How do you get a helix to grip a surface that is partly greasy and partly charged? The site here, on thiamine diphosphokinase from Flavobacteriia, combines hydrophobic side chains, exposed strand backbone and an acidic loop. A binder has to cover the nonpolar parts while leaving the polar groups access to water or a partner.

The target sequence is: MQIEKDNVFEGEVLLFINGLPPKEFPDVSNFERIYCTDGAYSYLKRAGIKPNIVSGDFDSLKLDEVDEDVTKVYTPNQDLTDFEKAIFLIKNDGYSNIVVFGGSGMEQDHFLGNIHSLAKYKNELSIRCFDDYGVYFFCENTTTINGFNGKILSLIPFPEATKITSTGVKYPLEEEDLGLSKRIGTRNTITEDVVEITFTSGNLLVFIQFKK

The starting design, a 71-residue minibinder, is: MTEREKELDDLNLMIQYNLSRMKSLKAQAKKVSKKGDSEENKKKLKALKKEYLETLARFIKAAKKFIEVAQ

Predicted starting complex, target first:
Amino acid sequence: MQIEKDNVFEGEVLLFINGLPPKEFPDVSNFERIYCTDGAYSYLKRAGIKPNIVSGDFDSLKLDEVDEDVTKVYTPNQDLTDFEKAIFLIKNDGYSNIVVFGGSGMEQDHFLGNIHSLAKYKNELSIRCFDDYGVYFFCENTTTINGFNGKILSLIPFPEATKITSTGVKYPLEEEDLGLSKRIGTRNTITEDVVEITFTSGNLLVFIQFKK
Amino acid sequence: MTEREKELDDLNLMIQYNLSRMKSLKAQAKKVSKKGDSEENKKKLKALKKEYLETLARFIKAAKKFIEVAQ
């Protein structure tokens, strides 16, 4: 996996979900499709962004307020989150590279549910989530991060990640383990143009904070 | 819920999705057609037709799979 500052917002499709709307919206013209959940439709409309697909249970969004050329998908299943159901549609459309906005900043239990969904798909899909502070994603066993010198890097295991080696940061790891309730790697500083992260097994959530 | 019931629910969602997508693509094509036959509009209509046919193929595949699983 390679993460480059100059193209960190690039991907195949955009997905907007029910969290806090971004203060700065991406250039949508470079994406093949725009998906949203029903709770995101209103903030996209206010931003002048027309999604291709809206999905949800439509309790709060009235369907007659949605343009007829927008695909509407009723997803009432309560066993899955709105985020997971939207990912299901995107995957079935044959896309594998998803850029997500609105995944945080509201009720925190929803944020943890979104992290669960990211972990579930980490080996099938490339999913990068943005908030007003930066980007977060589950990294691959070998990951290179370029162009974020001076920015904050956090590494969070979900629930564990083993034999982690990191370079290009103030406090590097050398074949060390991270685990929830044991040890986490929050708010490190990137000190070089190239950061390399390797690990053997588990799930490693990466946060890069570059907007603050 | 059994694994079979879960698979049938997923297939029903795929069927609904592809049908809804075809409906919205048809609405988009009608809008473009009313704007005239510029080169830009001809390209848009060709892309919409292609996507409509691909969506129809996905619907047929999901419907066939649904029948197989339901047996």
């Amino acid at each position: 996996m390679q993460i480059e500052k100059d193209n960190v917002f690039e991907g195949e499709v955009l997905l907007f979900i029910n969290g806090l709307p971004p203060k700065e919206f991406p250039d949508v013209s470079n994406f093949e499709r725009i998906y949203c959940t029903d709770g995101a439709y209103s903030y996209l409309k206010r931003a002048g962004i027309k999604p291709n697909i809206v999905s949800g249970d439509f309790d709060s969004l009235k369907l007659d307020e949605v343009d007829e050329d927008v695909t509407k998908v009723y997803t009432p299943n309560q066993d899955l989150t709105d985020f997971e159901k939207a990912i299901f549609l995107i995957k079935n459309d044959g896309y594998s590279n998803i850029v997500v906005f609105g995944g945080s900043g509201m009720e925190q239990d929803h944020f943890l549910g979104n992290i669960h969904s990211l972990a579930k798909y980490k080996n099938e899909l490339s999913i990068r989530c943005f908030d007003d502070y930066g980007v977060y994603f589950f990294c691959e066993n070998t990951t290179t991060i370029n162009g974020f010198n001076g920015k904050i890097l956090s590494l969070i295991p979900f629930p564990e990640a083993t034999k982690i080696t990191s370079t290009g940061v103030k406090y590097p790891l050398e074949e060390e383990d991270l685990g929830l309730s044991k040890r986490i790697g929050t708010r490190n500083t990137i000190t070089e143009d190239v950061v390399e992260i390797t690990f053997t097994s588990g799930n490693l959530l990466v946060f890069i904070q570059f907007k603050k | 819920m059994t694994e079979r019931e879960k698979e049938l629910d997923d297939l029903n969602l795929m069927i609904q999705y592809n049908l809804s997508r075809m409906k919205s693509l048809k609405a988009q094509a009608k809008k473009v057609s009313k704007k005239g036959d510029s080169e830009e509009n001809k390209k848009k209509l060709k892309a919409l037709k292609k996507e409509y046919l691909e969506t129809l193929a996905r619907f047929i595949k999901a419907a066939k799979k649904f029948i197989e699983v339901a047996q």

Every structure and effect described here is a prediction, with no binding measurements behind it.

The binder's first helix runs from the target's helical Phe88 and Leu89, across the strand spanning Thr71 to Tyr74, to the loop carrying Glu68 and Asp69. Each mutant is made from the best design so far, called the reference, and compared with it. Mutations are always in the binder.

We begin with Gln16 to Tyr, which computes as flat for binding. The glutamine lies against the target's Tyr74 and hydrogen-bonds to its backbone, while the tyrosine rests on neighboring Val73 instead. Perhaps the new nonpolar contact offsets the lost bond, or perhaps neither matters much. Gln16 stays.

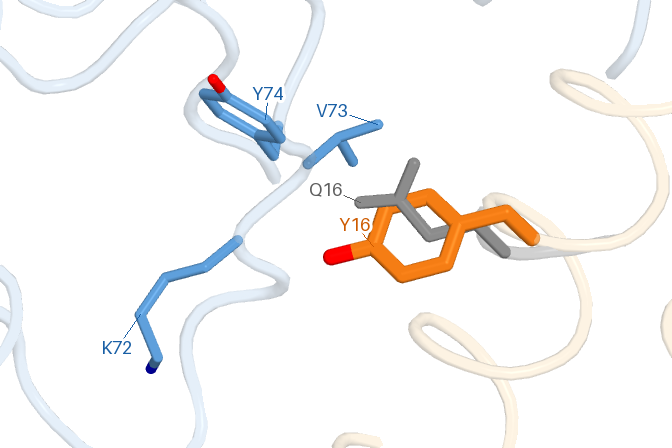
Gln16 to Tyr beside the target's Lys72, Val73 and Tyr74, with the old side chain gray, the new one orange and target residues blue. Only one of the repeated predictions is pictured each time, with dashes for its possible hydrogen bonds; the discussion ignores those that don't recur across predictions.

With Met14 changed to Leu, the binder is predicted to hold the target more tightly. Both side chains sit against Phe88 and Asn92 on the target's helix, so the contacts alone don't explain the gain. Leucine has fewer rotatable bonds and may simply cost less to fix in place. This mutant becomes the reference.

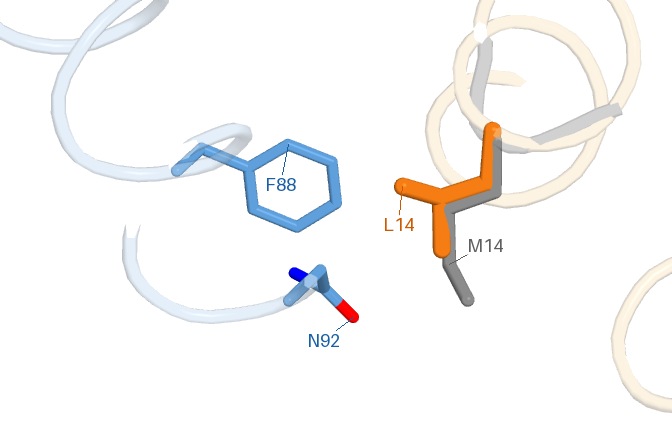
Met14 to Leu, with the target's Phe88 and Asn92.

The Ser20 to Ala mutant performs on a par with the reference in the model. Serine hydrogen-bonds to the backbone of the target's Lys72, whereas alanine only grazes Thr71 and Lys72. The bond seems to be worth little, possibly because water can stand in for it. The reference is unchanged.

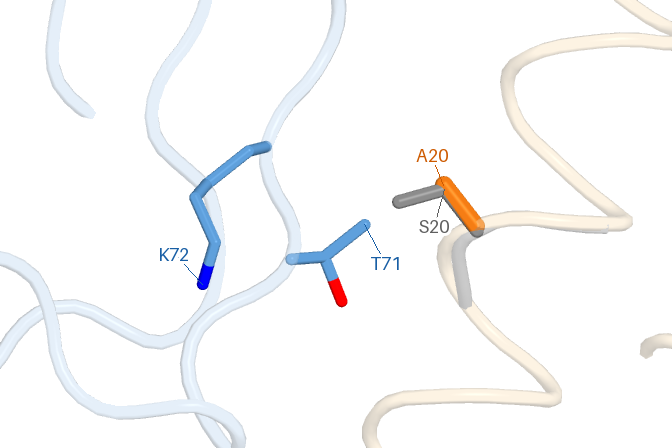
Ser20 to Ala, with the target's Thr71 and Lys72.

Leu13 to Pro comes out strongly negative for predicted binding. The leucine nestles among the target's Thr75, Phe88 and Leu89, and with proline there the model cannot place the binder reliably. Proline lacks the backbone NH a helix needs, so it probably distorts the helix as well as removing a hydrophobic contact. Leu13 stays.

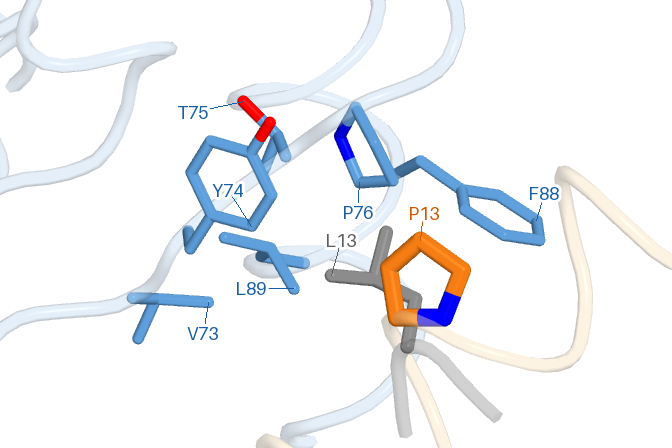
Leu13 to Pro, with target residues including Thr75, Phe88 and Leu89.

Once Leu14 to Ile and Ser24 to Glu are made together, the binder is expected to bind far more loosely. No trustworthy pose emerges. Isoleucine branches close to the backbone and may fit poorly against the target's Phe88. Glutamate replaces a serine that hydrogen-bonds to the target's Thr71, and would bring negative charge close to Asp69. Either could be responsible, and neither is kept.

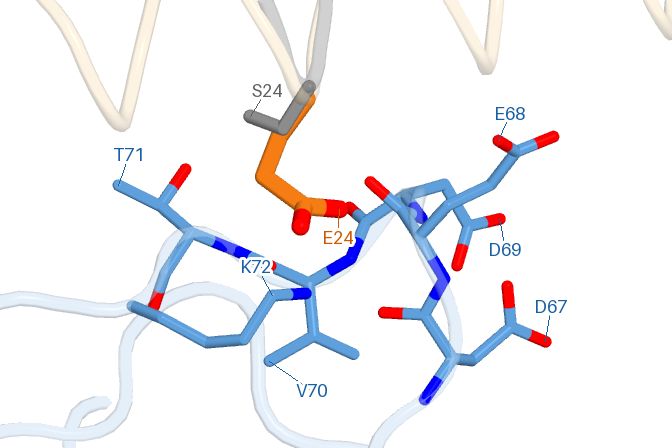
Ser24 to Glu, laid onto the reference pose beside the target's Asp67 to Lys72.

Lys30 to Arg leaves the modelled performance about level with the reference. The lysine has no lasting partner, while arginine forms a salt bridge with the target's Glu68. Exposed ion pairs often gain little over separately hydrated charges, which may be why this one isn't worth carrying forward.

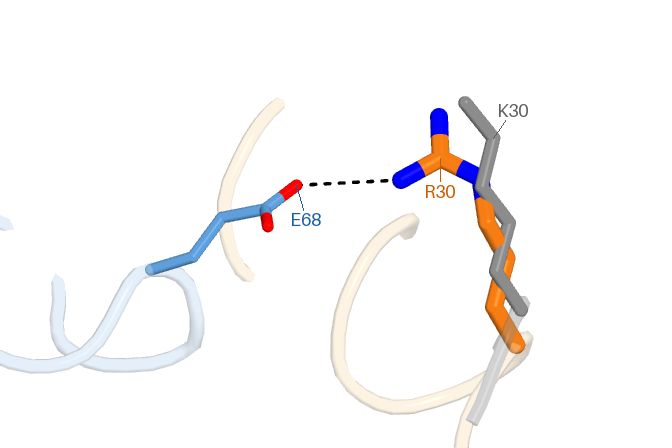
Lys30 to Arg, with the target's Glu68.

For Leu14 to Lys, the computed effect on binding is sharply negative. Lysine still lies against the target's Phe88 and Asn92, but the binder shifts. Its Leu13 leaves the target's Thr75 and Leu89 for Asn77, and its Gln16 loses the backbone bond. A charged tip seems ill suited to this partly greasy spot, so Leu14 remains.

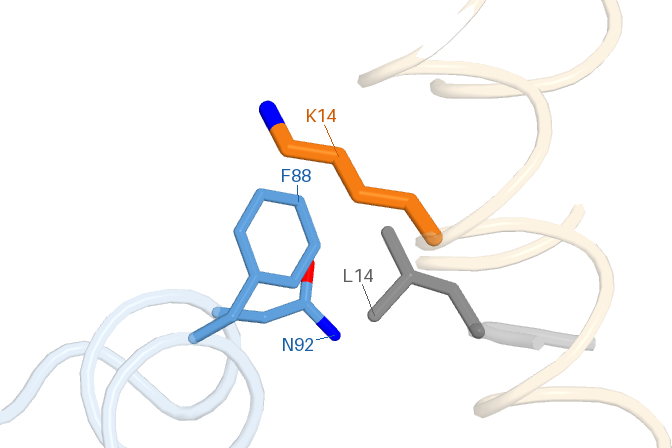
Leu14 to Lys, with the target's Phe88 and Asn92.

With Tyr17 to Ile and Arg21 to Met, the binder is predicted to bind much as before. Tyrosine spans the target's Ile53, Thr71, Val73 and Leu89 and hydrogen-bonds to Asp93, while arginine bonds to Thr71 near the like-charged Arg33. In the mutant the binder moves, setting isoleucine against the target's Val73, Thr75 and Leu89, and methionine against Val73. Nonpolar contact and relief from repulsion may make up for the lost bonds. The reference stands.

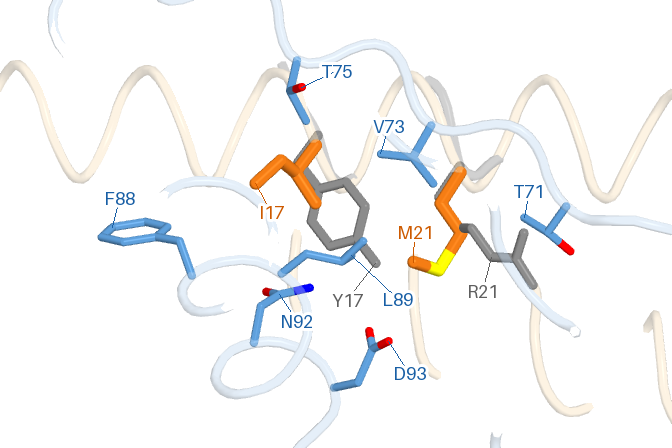
Tyr17 to Ile and Arg21 to Met, with the old binder laid onto the new pose near the target's Thr71, Val73, Leu89 and Asp93.

The mutant combining Asp9 to Glu and Tyr17 to Ser is predicted to fare far worse than the reference. Its position on the target becomes uncertain. Asp9 has no regular partner, so suspicion falls on the serine, which is too small to cover the target's Val73 and Leu89, though the pair doesn't isolate it. Both are dropped.

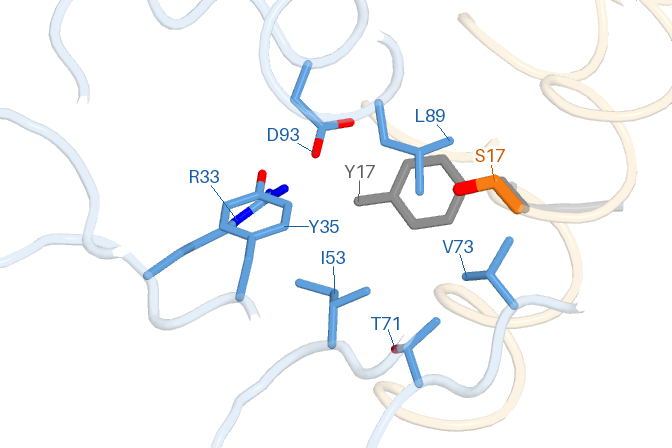
Tyr17 to Ser, laid onto the reference pose near the target's Ile53, Val73, Leu89 and Asp93.

Leu13 to Asp computes as heavily negative for binding. Aspartate makes no lasting contact where leucine met the target's Thr75, Phe88 and Leu89, and the binder's Gln16 also lets go of Tyr74. A short, charged side chain presumably can neither fill this hydrophobic space nor afford to shed its water there. Leu13 is retained.

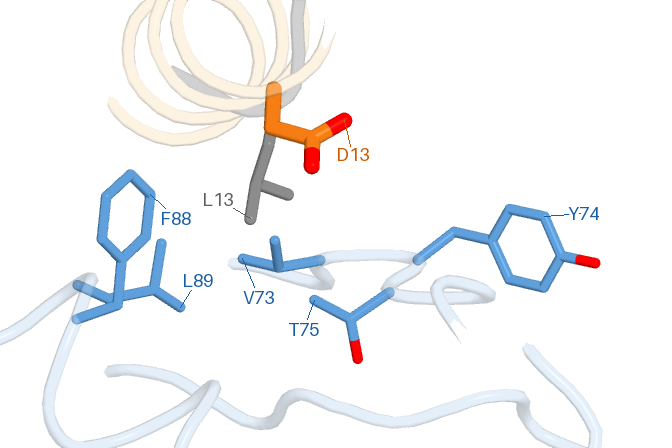
Leu13 to Asp, with target residues including Thr75, Phe88 and Leu89.

Taken together, Met1 to Lys, Ser20 to Ala, Ser24 to Ala and Ile60 to Lys tighten predicted binding. Ala24 gives up serine's bond to the target's Thr71 but sits against Asp69, Val70 and Thr71. Ala20 again makes only light contact, and the binder's Arg21 now reaches the target's Ile53. Lys1 brushes the target's Asp79, while position 60, on the second helix, stays out of contact.

The alanines may steady the helix and the lysines may complement the target's acidic groups, but no single mutation can take the credit, and Ala20 alone was neutral. All four enter the reference.

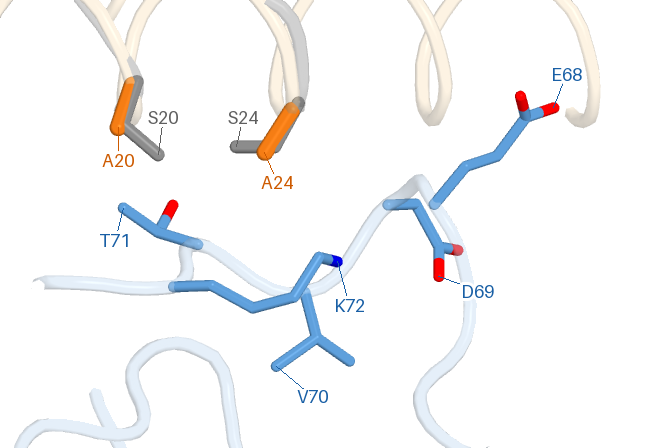
Ser24 to Ala and Ser20 to Ala, along the target's Glu68 to Lys72.

Pairing Tyr17 to Met with Lys31 to Glu gives a form expected to perform far below the reference. The binder shifts, and methionine settles toward the target's Lys85 and Phe88, without tyrosine's bond to Asp93. Glutamate exchanges a salt bridge with the target's Asp69 for a like-charge encounter with Glu68. Since an earlier mutant tolerated losing Tyr17, the charge reversal is a plausible culprit, although it isn't tested alone. Neither mutation is kept.

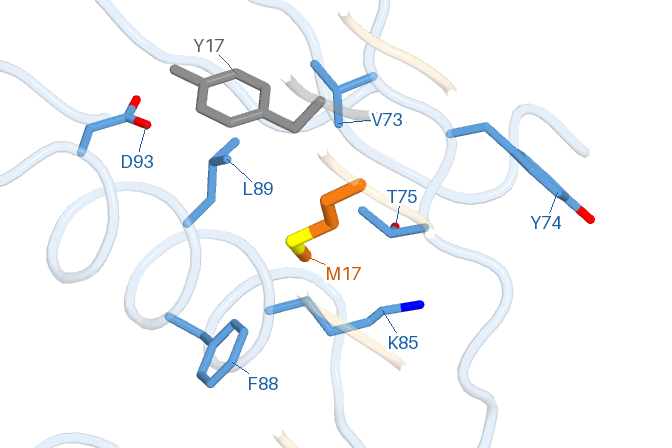
Tyr17 to Met, with target residues including Val73, Lys85, Phe88, Leu89 and Asp93.

Gln16 to Asn is flat for computed binding. The shorter amide loses both the contact with the target's Tyr74 and the bond to its backbone, and finds no replacement. Together with the tyrosine result, this suggests that position 16 contributes little. The reference keeps its glutamine.

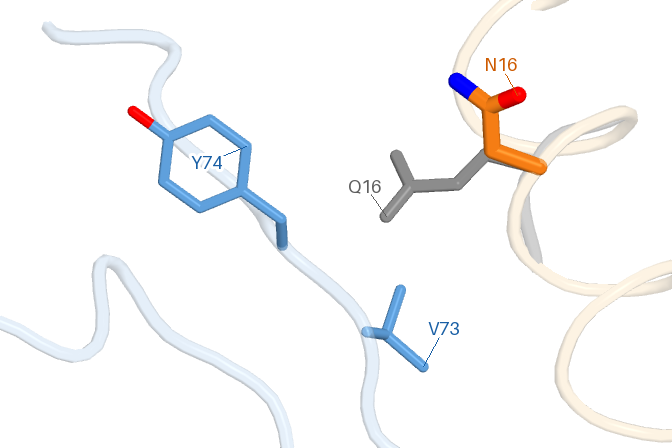
Gln16 to Asn, with the target's Val73 and Tyr74.

After Asn18 to Tyr and Gln28 to Leu, the binder is predicted to bind more tightly. Asparagine had no consistent partner, but the longer tyrosine hydrogen-bonds to the backbone of the target's Asn92. Leucine rests against the target's Asp69, which glutamine by now only skimmed. Either or both may help by extending the interface, and the pair joins the reference.

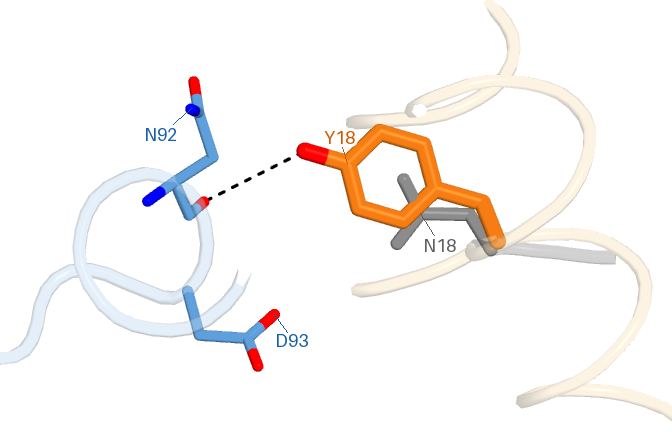
Asn18 to Tyr, with the target's Asn92 and Asp93.

A mutant carrying Asp9 to Thr, Leu13 to Val, Ala20 to Thr and Leu28 to Asn does far worse than the reference in the prediction. Valine scarcely reaches the target's Phe88 and Leu89, and the binder's Gln16 comes away from Tyr74. Thr9 finds no partner, Thr20 meets the target's Thr71, and Asn28 stays against Asp69. Shortening position 13 is a likely cause, though all four replacements are also weaker helix formers than alanine or leucine. None is adopted.

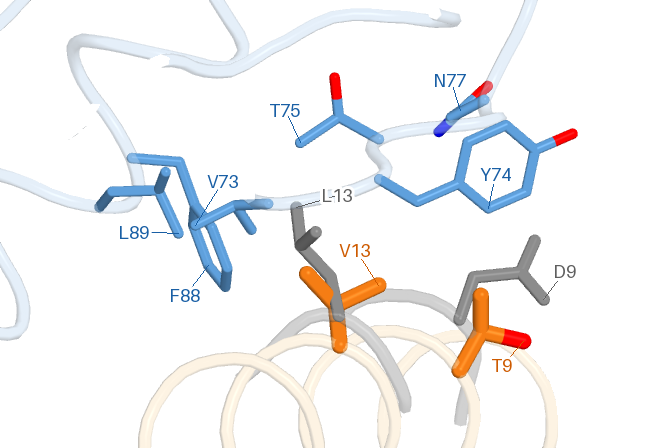
Leu13 to Val and Asp9 to Thr, with target residues including Thr75, Asn77, Phe88 and Leu89.

The computed outcome of Asp9 to Thr, Leu13 to Ile, Arg21 to Trp and Ala27 to Asn is severely negative for binding. The model finds no dependable arrangement, so causes are guesswork. Tryptophan may crowd the target's Ile53 and Thr71, isoleucine may not reproduce leucine's fit, and asparagine may weaken the helix beside the acidic loop. The set is discarded.

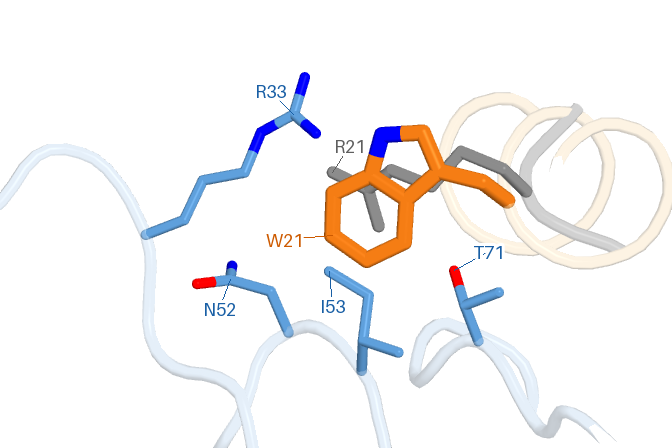
Arg21 to Trp, laid onto the reference pose near the target's Arg33, Asn52, Ile53 and Thr71.

With Arg21 to Lys and Leu28 to Ile, the binder is expected to bind more loosely. Lysine forms a salt bridge with the target's Asp93 but abandons arginine's contacts with Ile53 and Thr71. Isoleucine meets the target's Asp69 as leucine did. The ion pair may be poor compensation, or isoleucine may suit the helix less well. The reference holds.

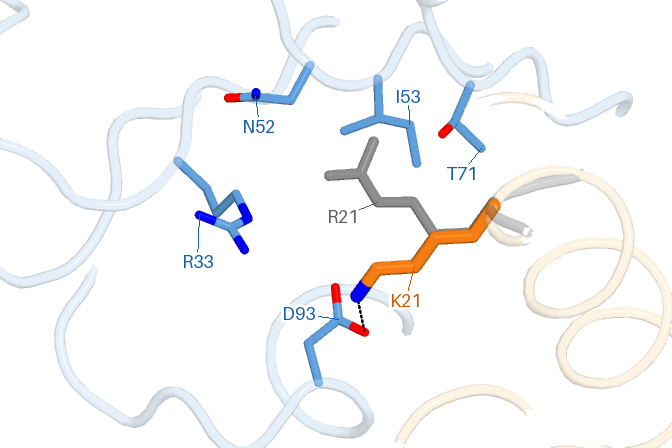
Arg21 to Lys, with target residues including Ile53, Thr71 and Asp93.

The form with Gln16 to Ser, Ala27 to Val, Lys31 to Leu and Glu51 to Tyr performs worse than the reference in the model. Serine only skims the target's strand, and valine keeps alanine's contacts with Glu68 and Asp69. Leu31 cannot maintain the salt bridge to the target's Asp69, and Tyr51 reduces the one with Arg33 to a hydrogen bond. The binder's Tyr18 also loses its bond, while Arg21 turns toward the target's Asp93. The lost charge pairs may contribute, but the effects can't be separated, and none of these mutations is kept.

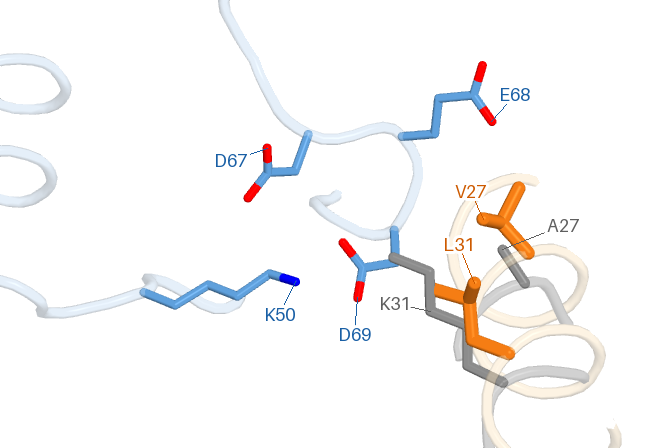
Lys31 to Leu and Ala27 to Val, with the target's Lys50, Asp67, Glu68 and Asp69.

The best design overall therefore carries Lys1, Leu14, Tyr18, Ala20, Ala24, Leu28 and Lys60. It is predicted to bind far better than the start, with a confidently modelled interface.

Its sequence is: KTEREKELDDLNLLIQYYLARMKALKALAKKVSKKGDSEENKKKLKALKKEYLETLARFKKAAKKFIEVAQ

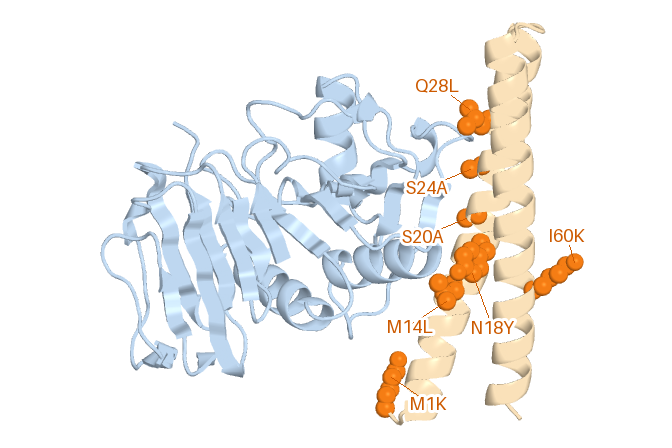
The final complex, with the target pale blue, the binder pale orange and side chains that differ from the start as orange spheres.

For this target, the predictions favor leucines at binder positions 13 and 14, covering the patch around the target's Phe88 and Leu89. Charge at either position, or proline at 13, is strongly disfavored, and valine or isoleucine there appears only in poorly performing combinations. Position 17 seems to need hydrophobic bulk over the target's Val73 and Leu89. Tyrosine supplies it and bonds to Asp93, although isoleucine paired with Met21 does about as well.

Along the strand, the favored design has small alanines at 20 and 24, with Arg21 reaching the target's Thr71 and Ile53. Tyr18 and Leu28, favored as a pair, extend contact to the target's Asn92 and Asp69. Around the edges, complementary charges look worth keeping: binder Lys31 with target Asp69, Glu51 with Arg33, and Arg58 with Asp93. Acidic side chains facing the acidic loop are best avoided. Polar contacts at 16, 20 and 30 make little predicted difference, and the models give no reason to trade a snug hydrophobic fit for them.